Interviewer: What surface of the target does this binder cover?

Designer: A mostly helical patch of cytochrome c oxidase assembly factor 6 from Perkinsus olseni, where aromatic and aliphatic side chains lie among polar and positively charged ones. Every structure and effect described here comes from computer prediction, and none is measured.

Interviewer: The target sequence is MDPRSTSPPEATVKGVARREKCWKARDDFFQCLTDNNEDEGKCRESKEAFHSDCLPTWVKHFTLQRQVR

The starting 94-residue minibinder is DSRKLRKAKRYLILLFEVLKEMVPGNKEVKEIFEEAKKKVEEAESIDEVIKALSEFIKKLKRSKKKTTDEEVYETISDILEVLEFVLEDLKASQ

A model of the two together, with the target as the first chain:
């Protein structure tokens, strides 16, 4: 009898990786803004990564969180 | 502290407004957002804000189960993920 192999659910693994990728992109973009006096023009690459790696709901959440602080 | 309460209320009301616009044309969802906004506005403590947000999440989950529109279903799911994170963060700050 062949041993059974199991893998974690693909959706669960993708969900964790997606959140980690989004939060890293957020940190990179927000650090770039901090380092460049809030000049988005100097942070175009990291801004694009933030919007690409995060769902729109998370983009809205993090943007408001930063502004309201 | 009243300052902490005021910041939480301001943040949540703004968040509810931007998230509400992601589900246009759904009367039930719109009404759920407006009720939640009103309850947050009326809250006089962080505990009351937590209760309002918890009830809002429950109502959105019920509305999600009722929708037959896959795009609306997935959008509400994305909204709920953020709201549940915010709820837990608010509870942890107590």
């Amino acid at each position: 009898m062949d041993p059974r192999s199991t893998s974690p659910p693909e959706a669960t693994v993708k969900g964790v990786a997606r959140r980690e990728k989004c939060w890293k992109a957020r940190d990179d973009f927000f650090q770039c803004l901090t380092d460049n006096n809030e000049d988005e023009g100097k942070c175009r690459e990291s801004k694009e990564a933030f919007h690409s790696d995060c769902l729109p709901t998370w983009v809205k959440h993090f943007t408001l969180q930063r502004q309201v602080r | 502290d009243s300052r902490k309460l005021r910041k939480a209320k301001r943040y949540l009301i703004l968040l509810f407004e931007v998230l509400k616009e992601m589900v246009p044309g759904n009367k039930e969802v719109k009404e759920i957002f407006e009720e939640a906004k009103k309850k947050v506005e009326e809250a006089e403590s962080i505990d009351e804000v937590i209760k309002a947000l918890s009830e809002f999440i429950k109502k959105l989950k019920r509305s999600k189960k009722k929708t037959t529109d896959e795009e609306v279903y997935e959008t509400i799911s994305d909204i709920l993920e953020v709201l549940e994170f915010v709820l837990e963060d608010l509870k942890a700050s107590q």

How do they meet?

Designer: From the binder's first helix, Tyr11, Leu14, Leu15, Val18, Leu19 and Met22 cover the target's Thr57, Lys60, His61 and Leu64. From its fourth, Asp78, Glu81, Val82 and Phe85 meet the target's Arg19, Trp23, Thr57, Trp58 and His61. Each step changes the template, the best design so far, and is judged against it.

Interviewer: Would Glu81Ser hurt the binder's grip?

Designer: Yes, predicted binding weakens sharply. Glu81 forms a salt bridge with the target's Arg19 and rests against its Trp58. Serine is short and uncharged, so it probably can do neither, and the variant has no reliable docked position.

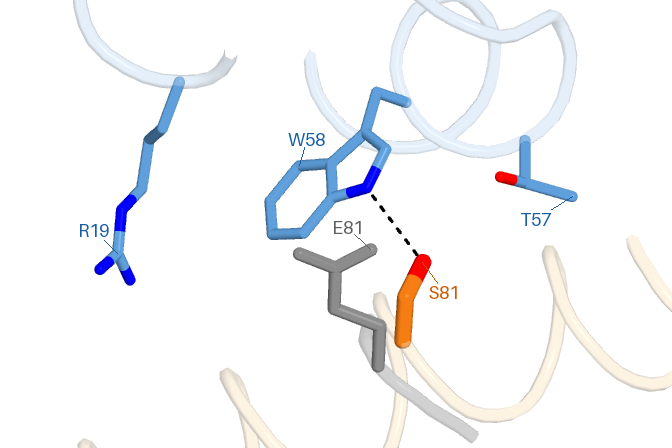
Glu81Ser near the target's Arg19, Thr57 and Trp58, with the old side chain gray, the new one orange and target residues blue. Only one of the repeated predictions is pictured each time, with dashes for its possible hydrogen bonds; some don't hold up in repeat predictions, and the text doesn't count them.

Interviewer: Does Glu31Arg/Glu71Lys/Phe85Tyr improve affinity?

Designer: Yes, predicted affinity improves, and this becomes the template. Tyr85 lies against the target's Trp23 and Trp58, as phenylalanine does. Positions 31 and 71, in the second and fourth helices, make no lasting target contact with either charge. The contacts don't explain the gain, and no one change can take the credit.

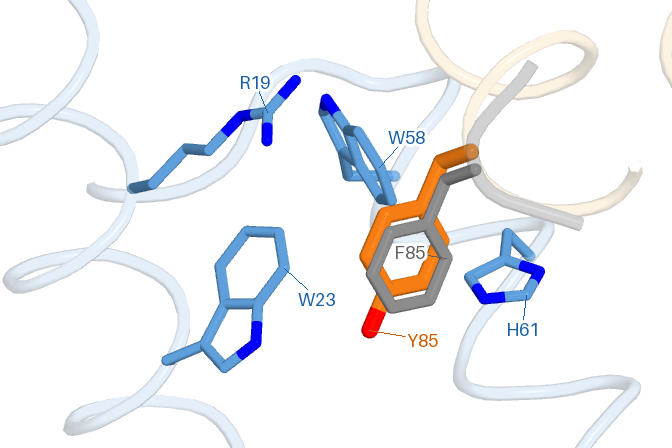
Phe85Tyr with the target's Arg19, Trp23, Trp58 and His61.

Interviewer: Does Arg10Gln enhance binding?

Designer: No, computed binding is essentially unaltered, so Arg10 stays. Both side chains lean from the first helix onto the target's Val68, which suggests that this contact needs no positive charge.

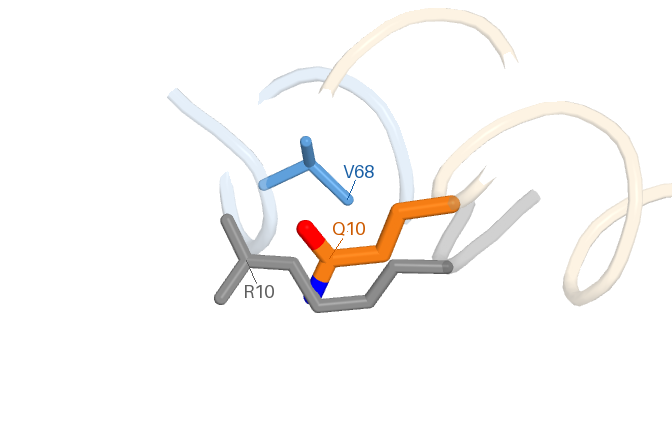
Arg10Gln beside the target's Val68.

Interviewer: In what direction, if any, would Tyr11Ile/Glu81Phe/Tyr85Pro move binding?

Designer: Steeply downward in the prediction, and the template stays. In the template, Tyr11 hydrogen-bonds to the target's His61 and lies against it, Leu64, Gln65 and Val68. The variant removes that ring, the charge that pairs with Arg19 and the ring on Trp58, while adding a proline that may distort the fourth helix. No dependable pose emerges, and the blame can't be divided.

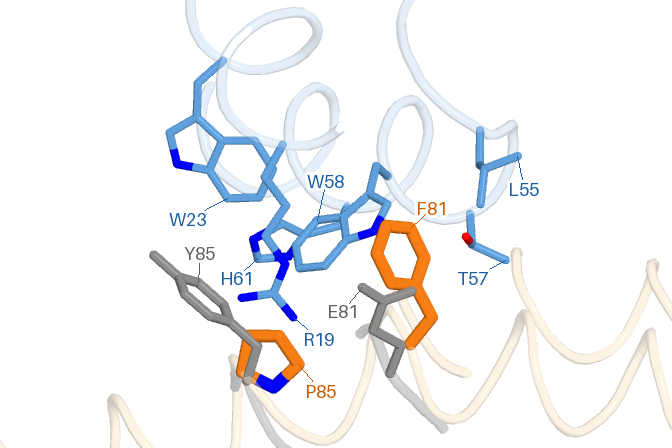
Glu81Phe/Tyr85Pro, laid onto the template's pose, with target residues including Arg19, Trp23 and Trp58.

Interviewer: Would Tyr11Met/Val18Leu/Asp78Phe loosen the grip?

Designer: Yes, it is expected to weaken binding greatly, so it is dropped. A flexible chain replaces the ring on the target's His61, a longer side chain replaces the valine on Lys60, and a bulky ring replaces the small acid on Thr57. Any of these could spoil the fit, but the variant's placement is too uncertain to show new contacts.

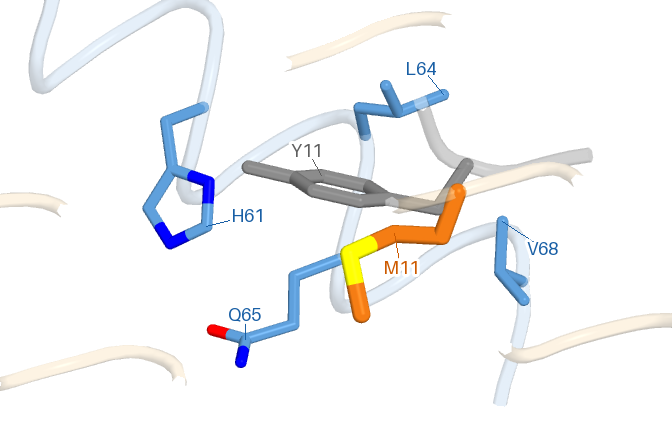
Tyr11Met with the target's His61, Leu64, Gln65 and Val68.

Interviewer: Can you tell me whether Tyr11Phe improves affinity?

Designer: Yes, modelled affinity rises, giving a new template. The hydrogen bond to the target's His61 goes, but the ring still covers His61, Leu64, Gln65 and Val68, and the binder's Met22 gains contact with the target's Pro56. I infer that the ring's packing is what matters. A hydroxyl gives up contact with water at an interface, and its hydrogen bond may not repay that cost.

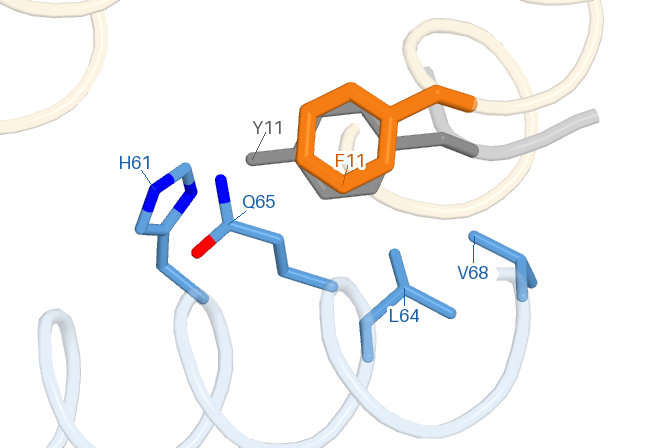
Tyr11Phe against the target's His61, Leu64, Gln65 and Val68.

Interviewer: Does Lys64Arg, in the binder's third helix, enhance binding?

Designer: No, predicted binding is about the same, and the lysine stays. The swap preserves the positive charge, and neither side chain makes steady contact with the target.

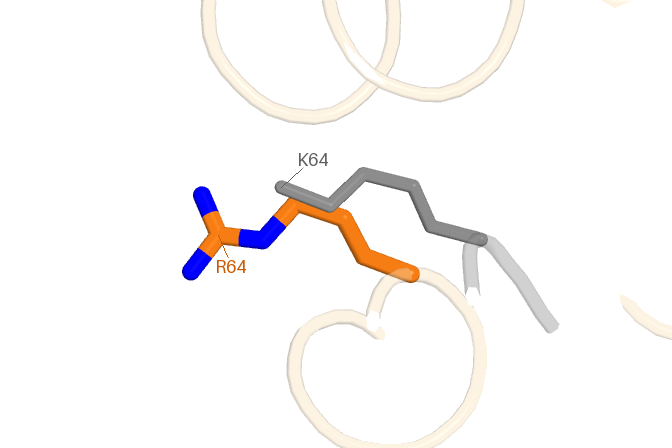
Lys64Arg, with no target residue close enough to draw.

Interviewer: Which way, if any, would Asn26Asp move binding?

Designer: It stays put in the prediction, so Asn26 remains. This binder loop position has no lasting contact with the target before or after, so the added negative charge presumably finds no partner there.

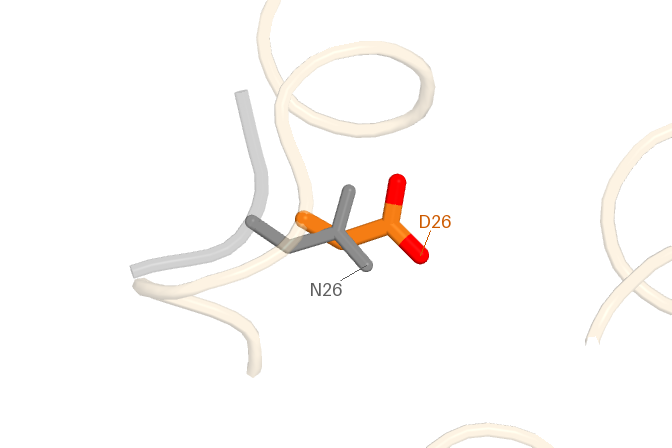
Asn26Asp, with no target residue near enough to show.

Interviewer: Would Val18Ile/Leu19Phe/Lys37Ile hurt the grip?

Designer: No, it is predicted to improve it, and all three changes enter the template. Ile18 keeps valine's contact with the target's Lys60, and Phe19 keeps leucine's with Thr57. Position 37, in the second helix, makes no steady target contact either way, and Met22 loses Pro56. The larger nonpolar side chains may fit more snugly against the threonine and the lysine's hydrocarbon stem, but their separate effects are unknown.

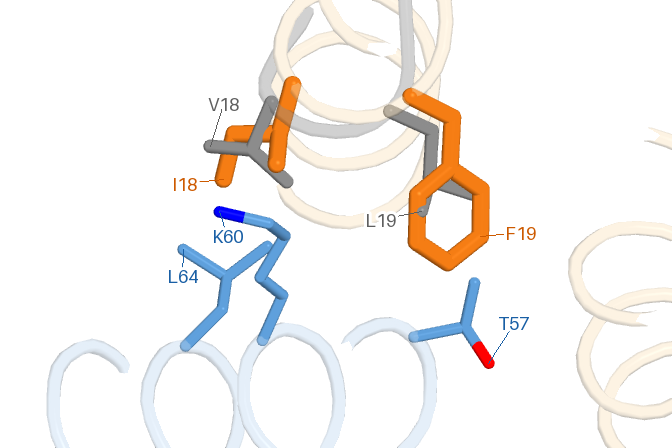
Val18Ile/Leu19Phe with the target's Thr57, Lys60 and Leu64.

Interviewer: Does Asp78Leu improve affinity?

Designer: No, computed affinity drops heavily, and Asp78 is kept. The aspartate sits against the target's Leu55 and Thr57, with a backbone hydrogen bond to Thr57. Leucine retains that bond and the Thr57 contact, but loses Leu55, and the binder shifts. This spot, where a target loop meets a helix, may favor a compact, negatively charged side chain.

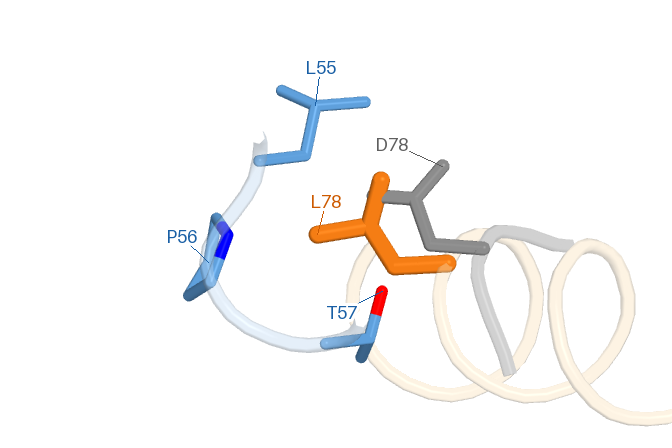
Asp78Leu near the target's Leu55, Pro56 and Thr57.

Interviewer: Does Phe11Ser/Met22Tyr/Asp78Gln enhance binding?

Designer: No, it greatly reduces predicted binding and is set aside. Phe11 covers the target's His61, Leu64 and Gln65 in this template, whereas serine meets only Val68. Tyr22 keeps methionine's contact with Thr57 but not Lys60. Gln78 keeps Leu55 but loses Thr57, hydrogen bond included. Both helices give up contacts, so the damage may be shared.

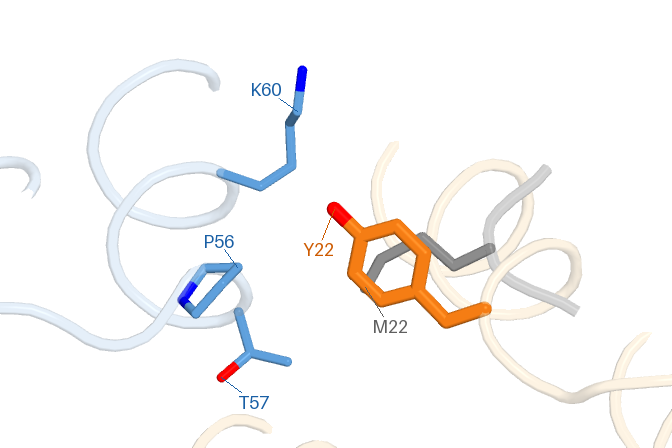
Met22Tyr with the target's Pro56, Thr57 and Lys60.

Interviewer: In what direction, if any, would Phe11Tyr move binding on this template?

Designer: Downward, by the prediction, so Phe11 stays. Tyrosine restores the hydrogen bond to the target's His61 and adds Val68 to the ring's contacts, while the binder's Asp78 loses Leu55. Phenylalanine comes out ahead in both backgrounds, so an extra hydrogen bond is no guarantee of a better design.

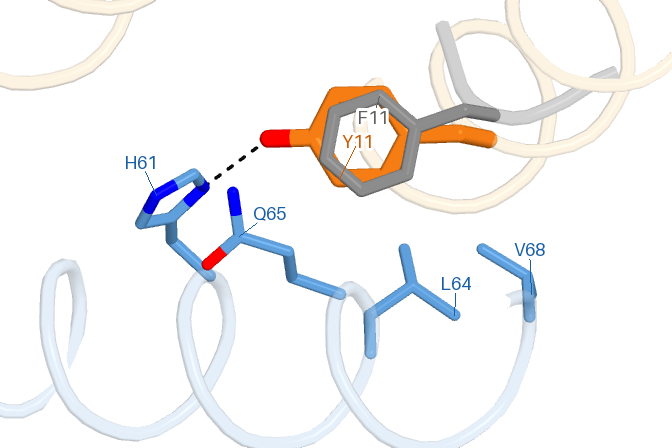
Phe11Tyr with the target's His61, Leu64, Gln65 and Val68.

Interviewer: Would Thr75Lys weaken the grip?

Designer: No, binding is expected to hold steady, and the template keeps Thr75. That fourth-helix threonine has no regular target contact, and lysine only grazes the target's Thr57. The binder's Met22 regains Pro56 while Asp78 loses Leu55, so losing that Leu55 contact need not be costly in itself.

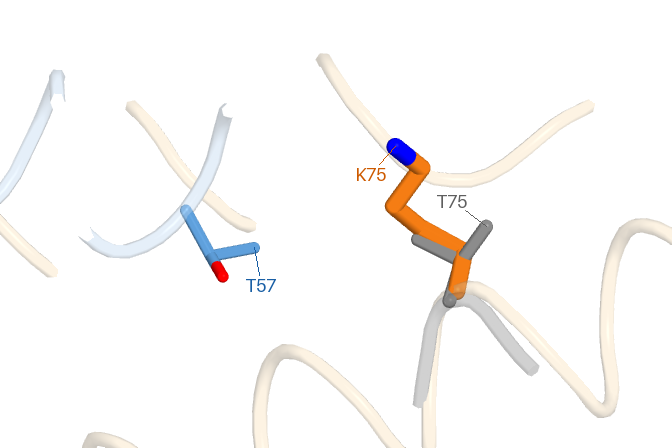
Thr75Lys near the target's Thr57.

Interviewer: Does Asp78Gln/Ile79Val/Glu81Pro improve affinity?

Designer: No, predicted affinity falls a long way, leaving the template as it is. Gln78 keeps the packing and backbone hydrogen bond with the target's Thr57 but loses Leu55. Position 79 only brushes Thr57 with either side chain. Pro81 gives up the Arg19 salt bridge, scarcely reaches Trp58 and may strain the helix. Changes at 78 and 81 are each costly alone in earlier steps, so both are suspects.

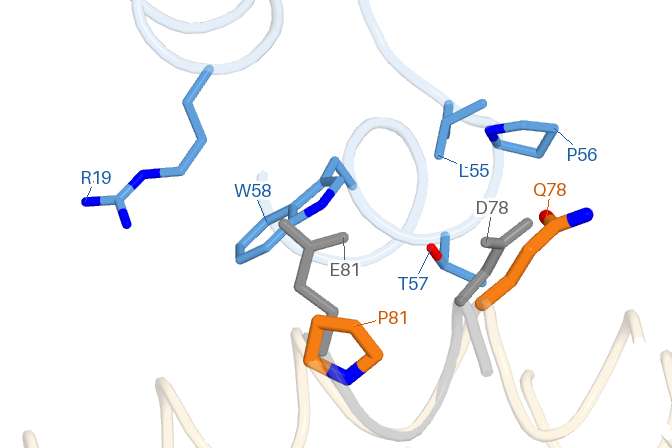
Asp78Gln/Glu81Pro with target residues including Arg19, Leu55, Thr57 and Trp58.

Interviewer: Does Ile18Arg enhance binding?

Designer: No, it reduces modelled binding, and Ile18 stays. Isoleucine presses against the target's Lys60, whereas arginine only skims Lys60, Leu64 and Gln67. The binder's Phe19 picks up contact with Lys60, but that doesn't make up the loss. Trading nonpolar packing for a positive charge beside a lysine is the likely cost.

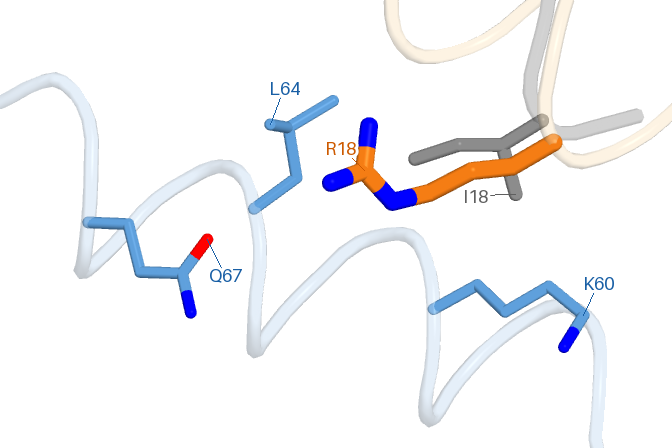
Ile18Arg with the target's Lys60, Leu64 and Gln67.

Interviewer: Which way, if any, would Glu81Asp/Val82Ile/Tyr85Phe move binding?

Designer: Far downward in the prediction, and it isn't carried forward. In the template, Glu81 pairs with the target's Arg19, Val82 nestles among Thr57, Trp58 and His61, and Tyr85 rests on Trp58. Although every swap is conservative, the variant finds no trustworthy pose. Aspartate may fall short of Arg19, or isoleucine may crowd its site, but this step can't separate the changes.

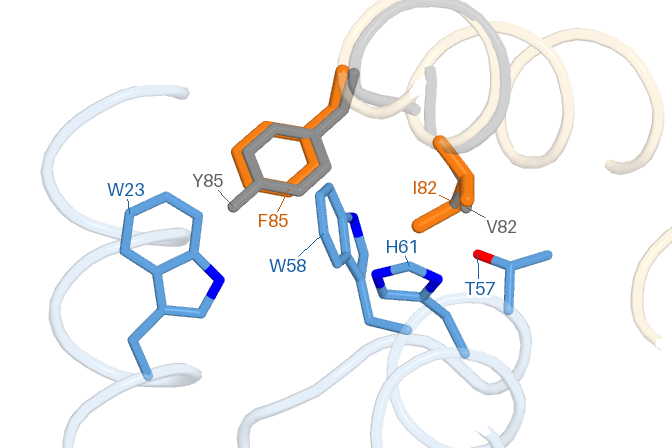
Val82Ile/Tyr85Phe with the target's Trp23, Thr57, Trp58 and His61.

Interviewer: Which design is best overall?

Designer: The one carrying Tyr11Phe/Val18Ile/Leu19Phe/Glu31Arg/Lys37Ile/Glu71Lys/Phe85Tyr. It is predicted to bind far better than the start, with a confidently modelled interface.

Its sequence is DSRKLRKAKRFLILLFEIFKEMVPGNKEVKRIFEEAIKKVEEAESIDEVIKALSEFIKKLKRSKKKTTDEKVYETISDILEVLEYVLEDLKASQ

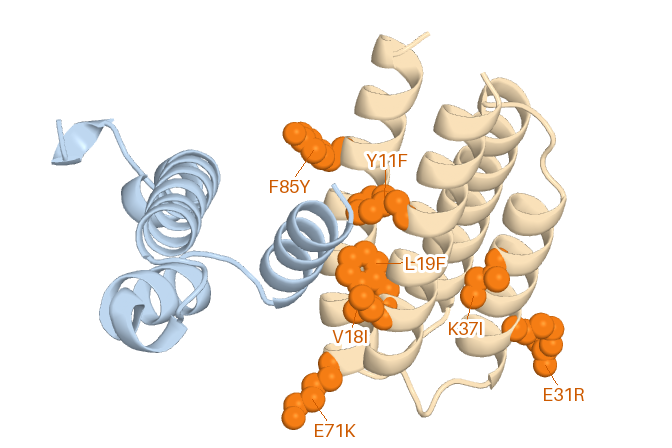
The whole final complex, with the target pale blue, the binder pale orange and side chains that differ from the start as orange spheres.

Interviewer: What does this target want from a binder?

Designer: The predictions favor a nonpolar face on the binder's first helix. Phenylalanine suits position 11 better than tyrosine, covering the target's His61, Leu64 and Gln65, with Leu14 and Leu15 alongside on Leu64. Ile18, Phe19 and Met22 cover the target's Thr57 and Lys60, though the isoleucine and phenylalanine are supported only as part of a joint change.

On the fourth helix, they favor Asp78 against the target's Leu55 and Thr57, and Glu81 with the charge and reach to pair with Arg19. Val82 and an aromatic ring at 85 complete the packing around Trp58, though neither is tested alone. The single swaps at binder positions 10, 26, 64 and 75 make little difference.

The predictions argue against a positive charge at 18, a hydrophobic replacement at 78 and loss of the glutamate at 81. On weaker evidence from combined changes, they also discourage removing the ring at 11 or putting proline into the fourth helix.